The target was 3-deoxy-D-manno-octulosonate 8-phosphate phosphatase from Leptospirillum.

Target sequence: MGASPSPEVLRKLRLIRGVVLDADGILTDGTVFYGDGSEQKAFHIRDGHGLVLMKRLGLFLGVISGRTSEGLARRLDELGIPDRFLGVREKSPCLEELVSRWGIPVESLLYMGDDVVDLSVMRSSGIAVTVPEAPFALRREAHWVTRAPGGRGAVREVSDWICFCRTGDSSFLFSGLRRGTQ

Starting nanobody, numbered sequentially rather than by an antibody scheme: EVQLVESGGGLVQPGGSLRLSCAASGRTSDVFAMAWFRQAPGQEREFVAGIFWYSEGTLYADSVRGRFTNSRDNSKNTLYLQMNSLRAEDTAVYYCAAFAVPEGGTLRDFAPLEYWGQGTLVTVSS

All structures and outcomes described here were computed, not measured.

The first variant, F32S+E103N, made the modelled interface deteriorate sharply. In the starting binder, F32 of CDR1 rested against the target's C163, and E103 of CDR3 formed a salt bridge with the target's R56. The variant could not be placed reliably on the target. Losing either the aromatic ring or the charge could have been responsible, and the starting design was kept.

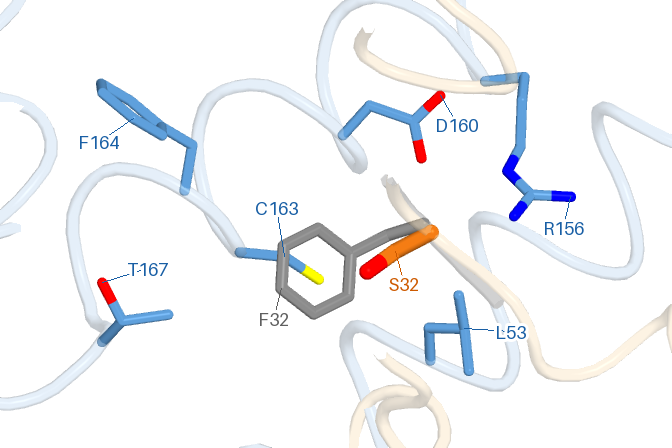
F32S laid onto the earlier pose near the target's C163, F164 and T167, with the old side chain gray, the new one orange and target residues blue. Dashes in these pictures mark polar contacts in a single prediction; the text goes by what most predictions agree on, which may be fewer bonds.

Y54L, in CDR2, had a strongly negative predicted effect. The tyrosine had lain against the target's R46 and R156, both on helices, and with leucine no dependable binding position emerged. An aromatic face can stack against arginine's flat, charged group, so a merely hydrophobic side chain was probably a poor substitute.

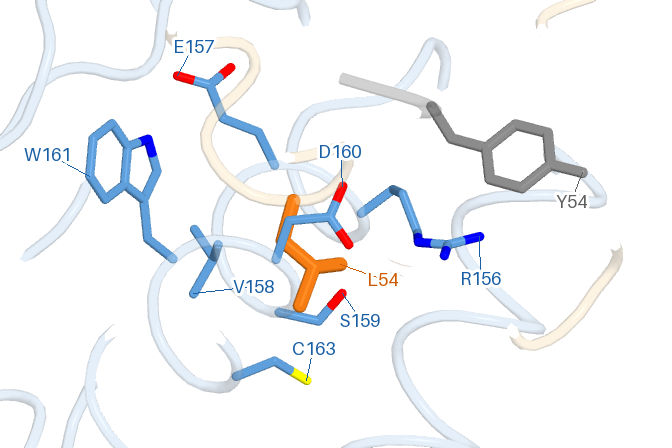
Y54L laid onto the earlier pose, near the target's R156, E157 and D160.

With Y54D, the modelled interface again deteriorated greatly. Aspartate might have paired with the target's R46 or R156, but the binder's placement became uncertain. Its short side chain offered none of the ring's broad surface, and the nearby acidic target residues E157 and D160 may have repelled it.

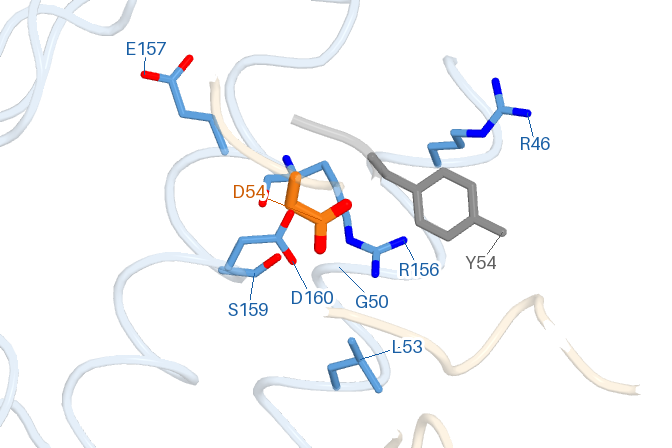
Y54D laid onto the earlier pose, among the target's R46, R156, E157 and D160.

The predicted effect of A111R, in CDR3, was positive, and this became the best design so far. Alanine had made no consistent contact, and arginine only grazed the target's S170. Meanwhile the binder's F110 lost its backbone hydrogen bond to the target's G168. These contacts did not explain the gain.

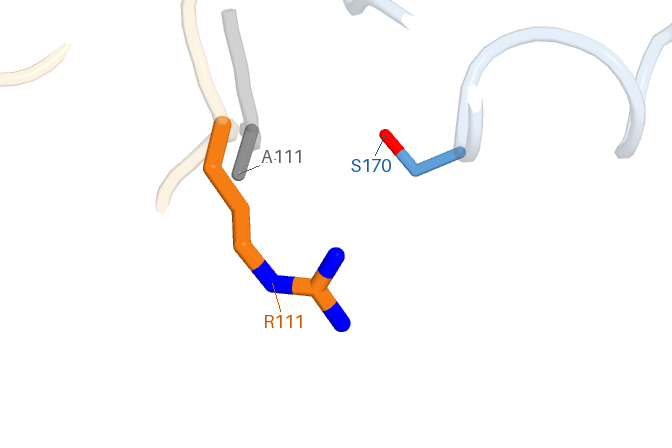
A111R beside the target's S170.

Y54N+R111L caused a large deterioration in the modelled interface. It removed both the ring lying against the target's R46 and R156 and the new arginine near S170, and it left no trustworthy model of the complex. The earlier single swaps made Y54 the likelier cause, although R111L was not tested separately.

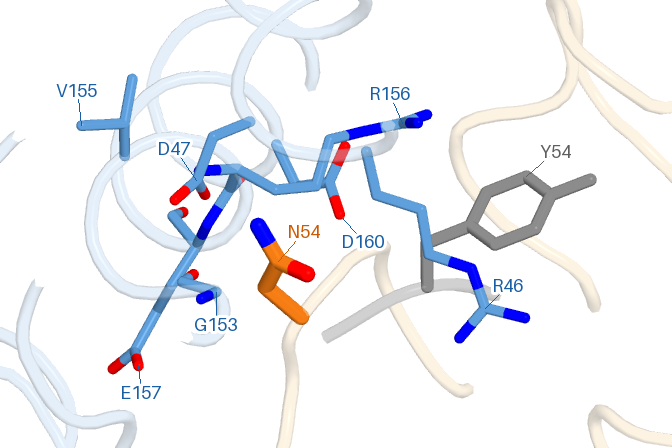
Y54N laid onto the earlier pose, near the target's R46, R156 and D160.

For F99L+F110L, both in CDR3, the predicted effect was strongly negative. F99 had touched the target's L173 and F174, whereas leucine reached only F174. F110 had nestled among the target's L57, C163, R166 and T167, with a backbone hydrogen bond to R166, and its replacement kept only L57. The binder shifted, and its D109 lost a salt bridge to the target's R14. Reduced packing at either position could have contributed.

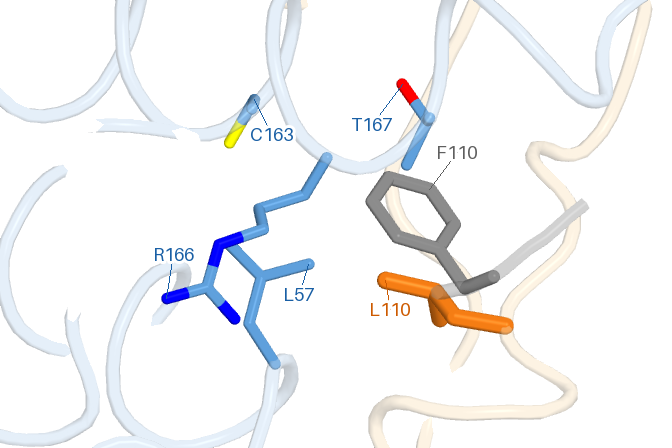
F110L among the target's L57, C163, R166 and T167.

The modelled interface deteriorated severely with Y54R+L59Y, both in CDR2. The binder's L59 had contacted the target's L177 and T181, but the variant could not be positioned with any certainty. Arginine at 54 would have brought positive charge toward the target's R46 and R156, besides removing the ring. That was a plausible cause, though the bulkier residue at 59 may also have mattered.

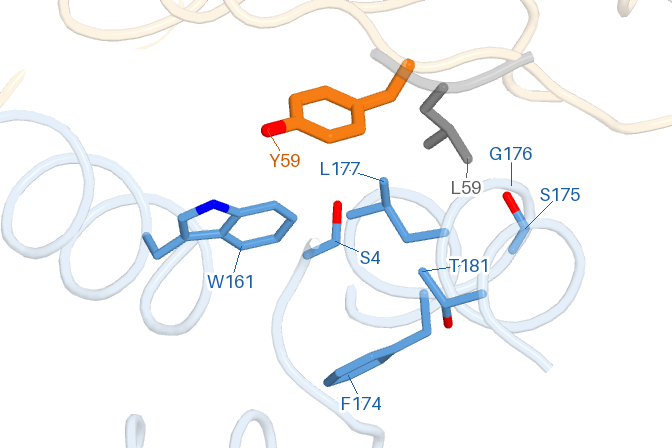
L59Y near the target's W161, L177 and T181.

S29D, in CDR1, improved the modelled interface and was carried forward alongside A111R. Serine had made a backbone hydrogen bond to the target's H49. Aspartate kept it, added another to R156 and settled against H49. A negative charge plausibly suited this basic patch, although no salt bridge from D29 appeared.

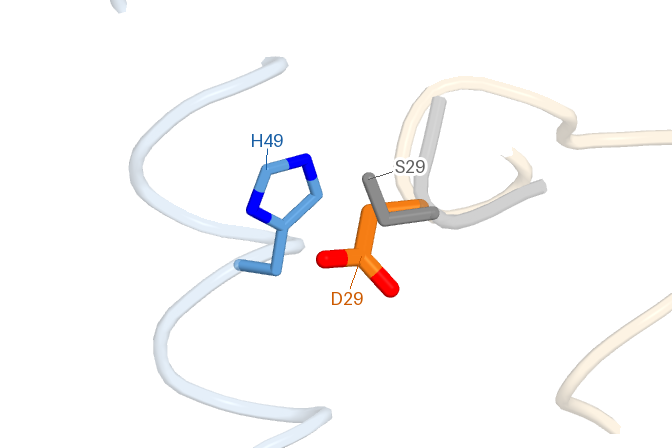
S29D next to the target's H49.

P112V, in CDR3, had a negative predicted effect. Proline had touched the target's T167, while valine also reached C163 and R166 and made a backbone hydrogen bond to R166. However, the binder moved: D29 lost its packing against the target's H49 and its bond to R156, and D30 lost a hydrogen bond to H49. The local gains seem to have come at the expense of CDR1, perhaps because proline had helped set the shape of CDR3.

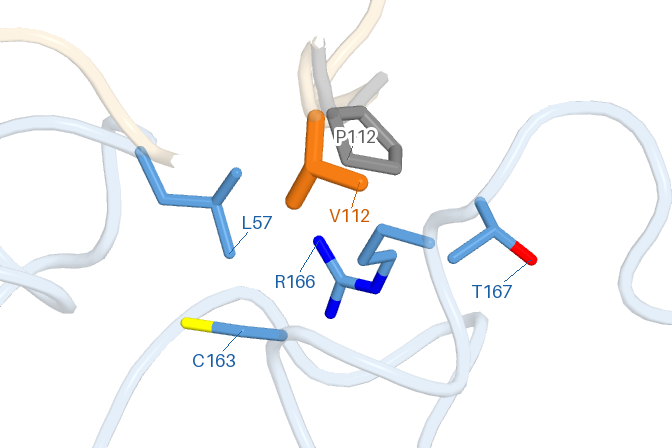
P112V near the target's L57, C163, R166 and T167, with the old binder laid onto the new pose.

The predicted effect of F32R was heavily negative. In the best design so far, F32 lay against the target's C163, F164 and T167, and with arginine no credible binding position was found. Together with the earlier variant containing serine here, this suggested that the largely nonpolar patch needed a hydrophobic partner.

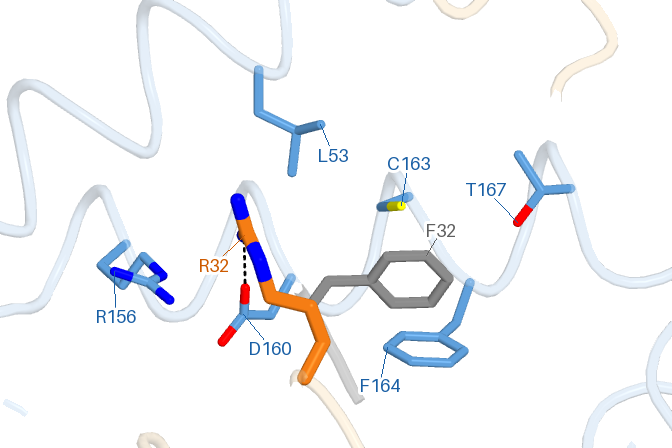
F32R near the target's C163, F164 and T167.

Under D29S+T106S, the modelled interface deteriorated. Back as serine, position 29 lost its backbone hydrogen bonds to the target's H49 and R156 and only brushed R156. In CDR3, T106 had made a backbone hydrogen bond to the target's L57, which serine scarcely reached. The binder's L107 also lost its bond to the target's R166. The result agreed with the earlier benefit of D29, but either swap could have contributed.

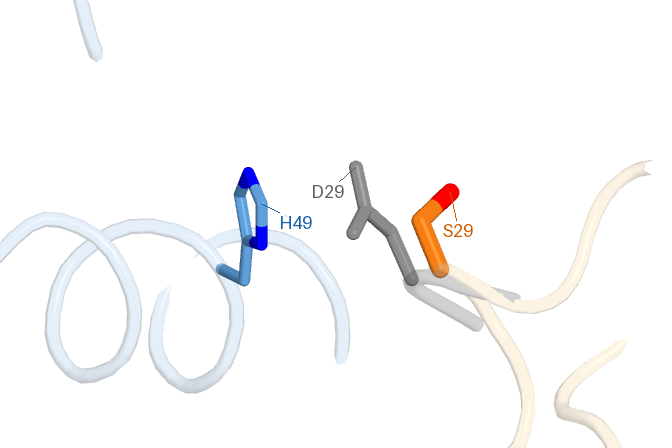
D29S beside the target's H49.

F99L on its own had a negative predicted effect. The phenylalanine, by then resting against the target's F172, gave way to a leucine that touched L173 instead. Further along CDR3, G105 and T106 lost backbone hydrogen bonds to the target's R56 and L57, although F110 regained its bond to G168. The ring may therefore have helped position the loop as well as supplying contact.

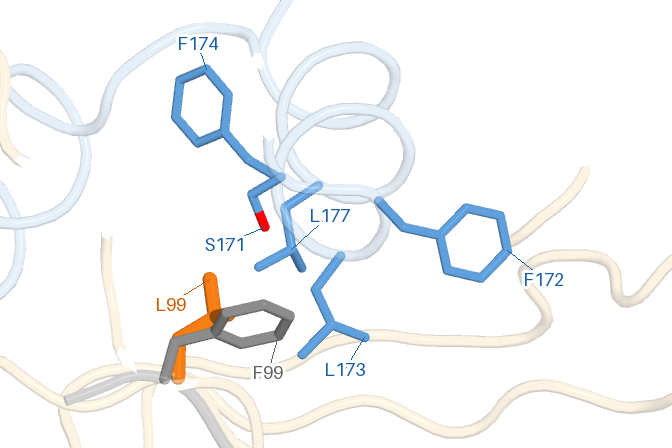
F99L near the target's F172, L173 and F174.

F110V also made the modelled interface deteriorate. Like leucine before it, valine kept contact with the target's L57 but gave up C163, R166, T167 and the backbone hydrogen bond to R166. The binder's T106 lost its bond to L57 too. A smaller, branched side chain apparently could not reproduce the ring's fit between these helical segments.

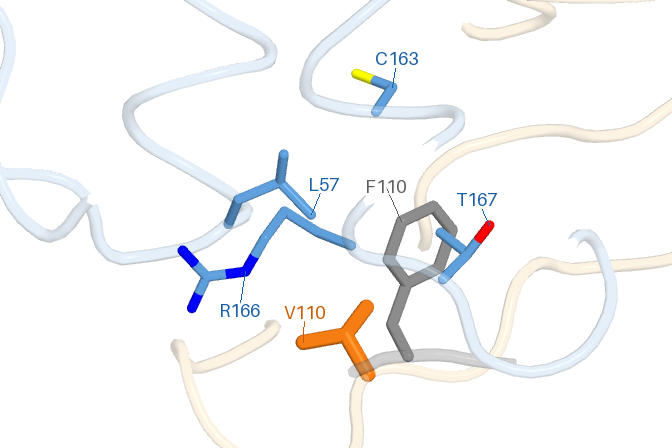
F110V among the target's L57, C163, R166 and T167.

L107I, in CDR3, left the modelled interface about as good as before and was not kept. Leucine had touched the target's G58 and made a backbone hydrogen bond to R166, whereas isoleucine only skimmed R56, L57 and G58. The binder's G105 and T106 lost their backbone bonds, while F110 gained one to the target's G168. This stretch of the loop seemed able to trade contacts at little cost.

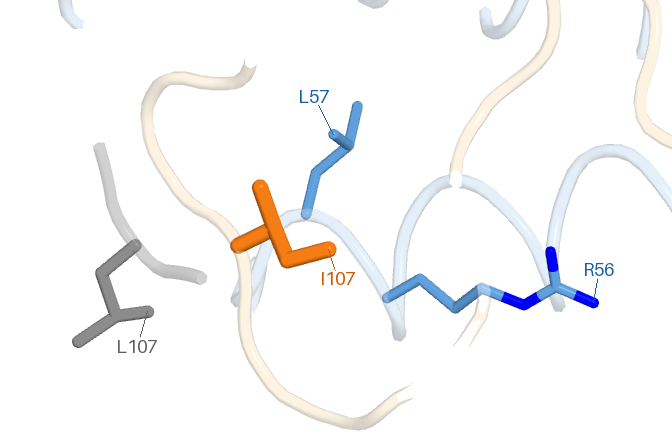
L107I near the target's R56 and L57, with the old binder laid onto the new pose.

The predicted effect of L59I, in CDR2, was roughly neutral, so leucine stayed. It had contacted the target's F164 and L177, while isoleucine contacted W161 and F164. Either aliphatic shape appeared to suit this hydrophobic surface.

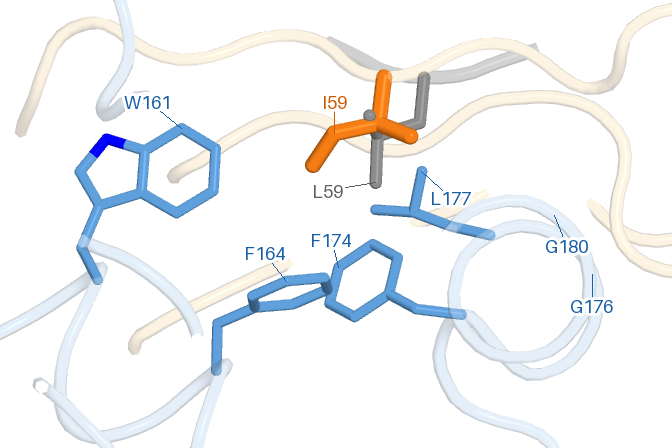
L59I near the target's W161, F164 and L177.

With L107Q+F110G, the modelled interface improved, and the pair was carried forward. Glutamine made no lasting contact, giving up those of L107 with the target's G58 and R166. Glycine abandoned the broad contacts of F110 and only grazed the target's L57. The binder shifted, bringing its A33 against the target's F164, its L59 against W161 and its F99 against T167. In exchange, D29 and V31 lost backbone hydrogen bonds to R156, and D29 no longer leaned against H49.

Removing the side chain at 110 altogether may have allowed a fit that leucine and valine did not. Neither swap was tried alone, however, so the credit belonged to the pair.

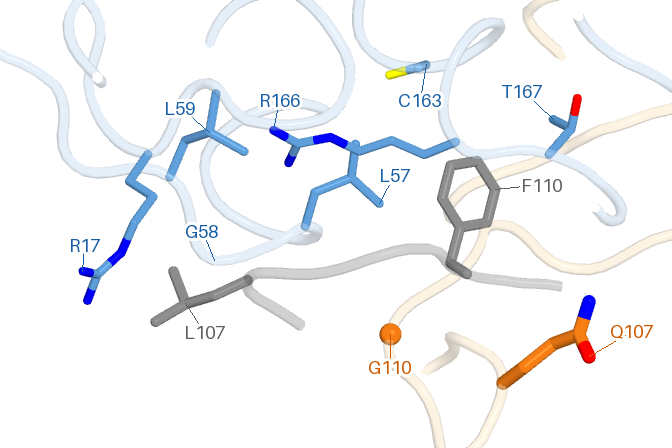
L107Q+F110G near the target's L57, G58, C163, R166 and T167.

E103R made no appreciable difference to the modelled interface and was not adopted. The glutamate, originally in a salt bridge with the target's R56, now made only glancing contact with it. Arginine put a like charge close to R56 without an evident penalty, suggesting that position 103 contributed little in this arrangement.

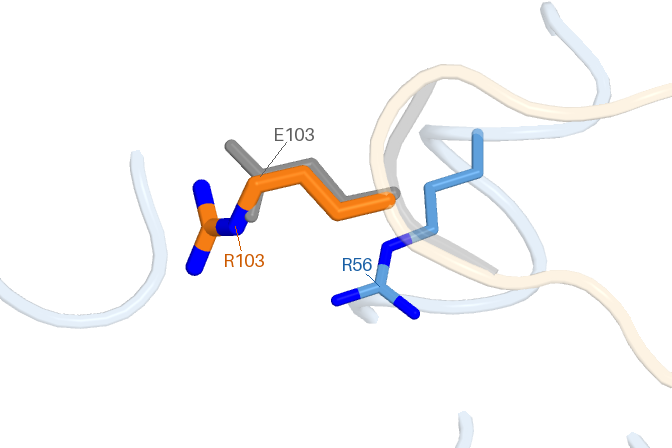
E103R beside the target's R56.

For S55T+D109P, the predicted effect was negative. In CDR2, S55 had touched the target's E157 and hydrogen-bonded to D160, but threonine lost both and leaned against R156. Position 109 had no persistent contact before or after. The binder shifted, and its D30, A33 and R111 lost contacts with the target's H49, F164 and R166, respectively. The missing bond to D160 was a plausible cause, but proline could also have altered the CDR3 backbone.

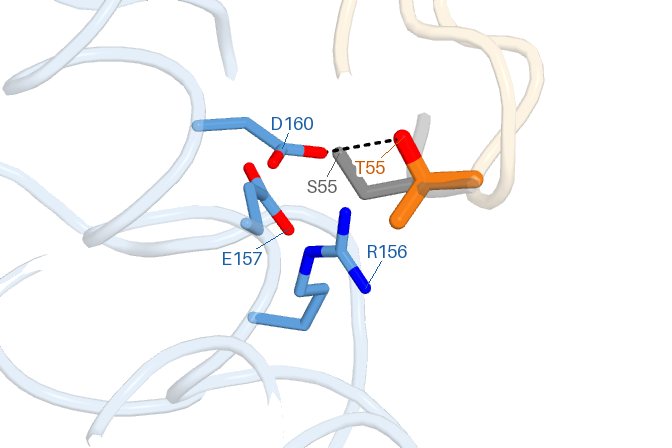
S55T near the target's R156, E157 and D160.

The best design overall carried S29D+L107Q+F110G+A111R. Its modelled interface was greatly improved over the start and was predicted with confidence.

Final sequence: EVQLVESGGGLVQPGGSLRLSCAASGRTDDVFAMAWFRQAPGQEREFVAGIFWYSEGTLYADSVRGRFTNSRDNSKNTLYLQMNSLRAEDTAVYYCAAFAVPEGGTQRDGRPLEYWGQGTLVTVSS

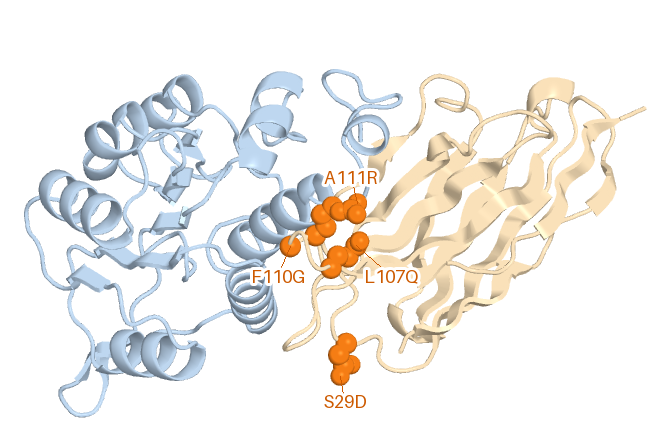
The final complex, with the target pale blue, the binder pale orange and the side chains that differ from the start shown as orange spheres.

Against this target, the predictions favored aromatic side chains at binder positions 54 and 32. Y54 lay against the target's R46 and R156, and every variant replacing it fared far worse, whether the substitute was aliphatic, polar or charged. F32 joined A33, F52 and L59 around the target's F164, covering a helical surface that included W161 and C163. Position 59 accepted leucine or isoleucine. Beside this core, the small hydroxyl side chain of S55 bonded to the target's D160, and the acidic D30 engaged H49 and R56. Aspartate was also favored at 29, although its contacts did not survive the later shift.

In CDR3, the predictions favored keeping F99 against the target's T167 and P112 against L57, R166 and T167. V101 held the target's R56 and L57, while R111 ended up against R166 and hydrogen-bonded to the backbone of G168. The framework contributed too, with F37 and F47 against the target's F172 and D62 salt-bridged to R178, though none of these was varied. Positions 103 and 107 looked more tolerant.

The swaps to avoid, as modelled, were those that removed the rings at 32, 54 or 99, replaced the proline at 112, or put a branched aliphatic residue at 110. That position did best as glycine, together with Q107.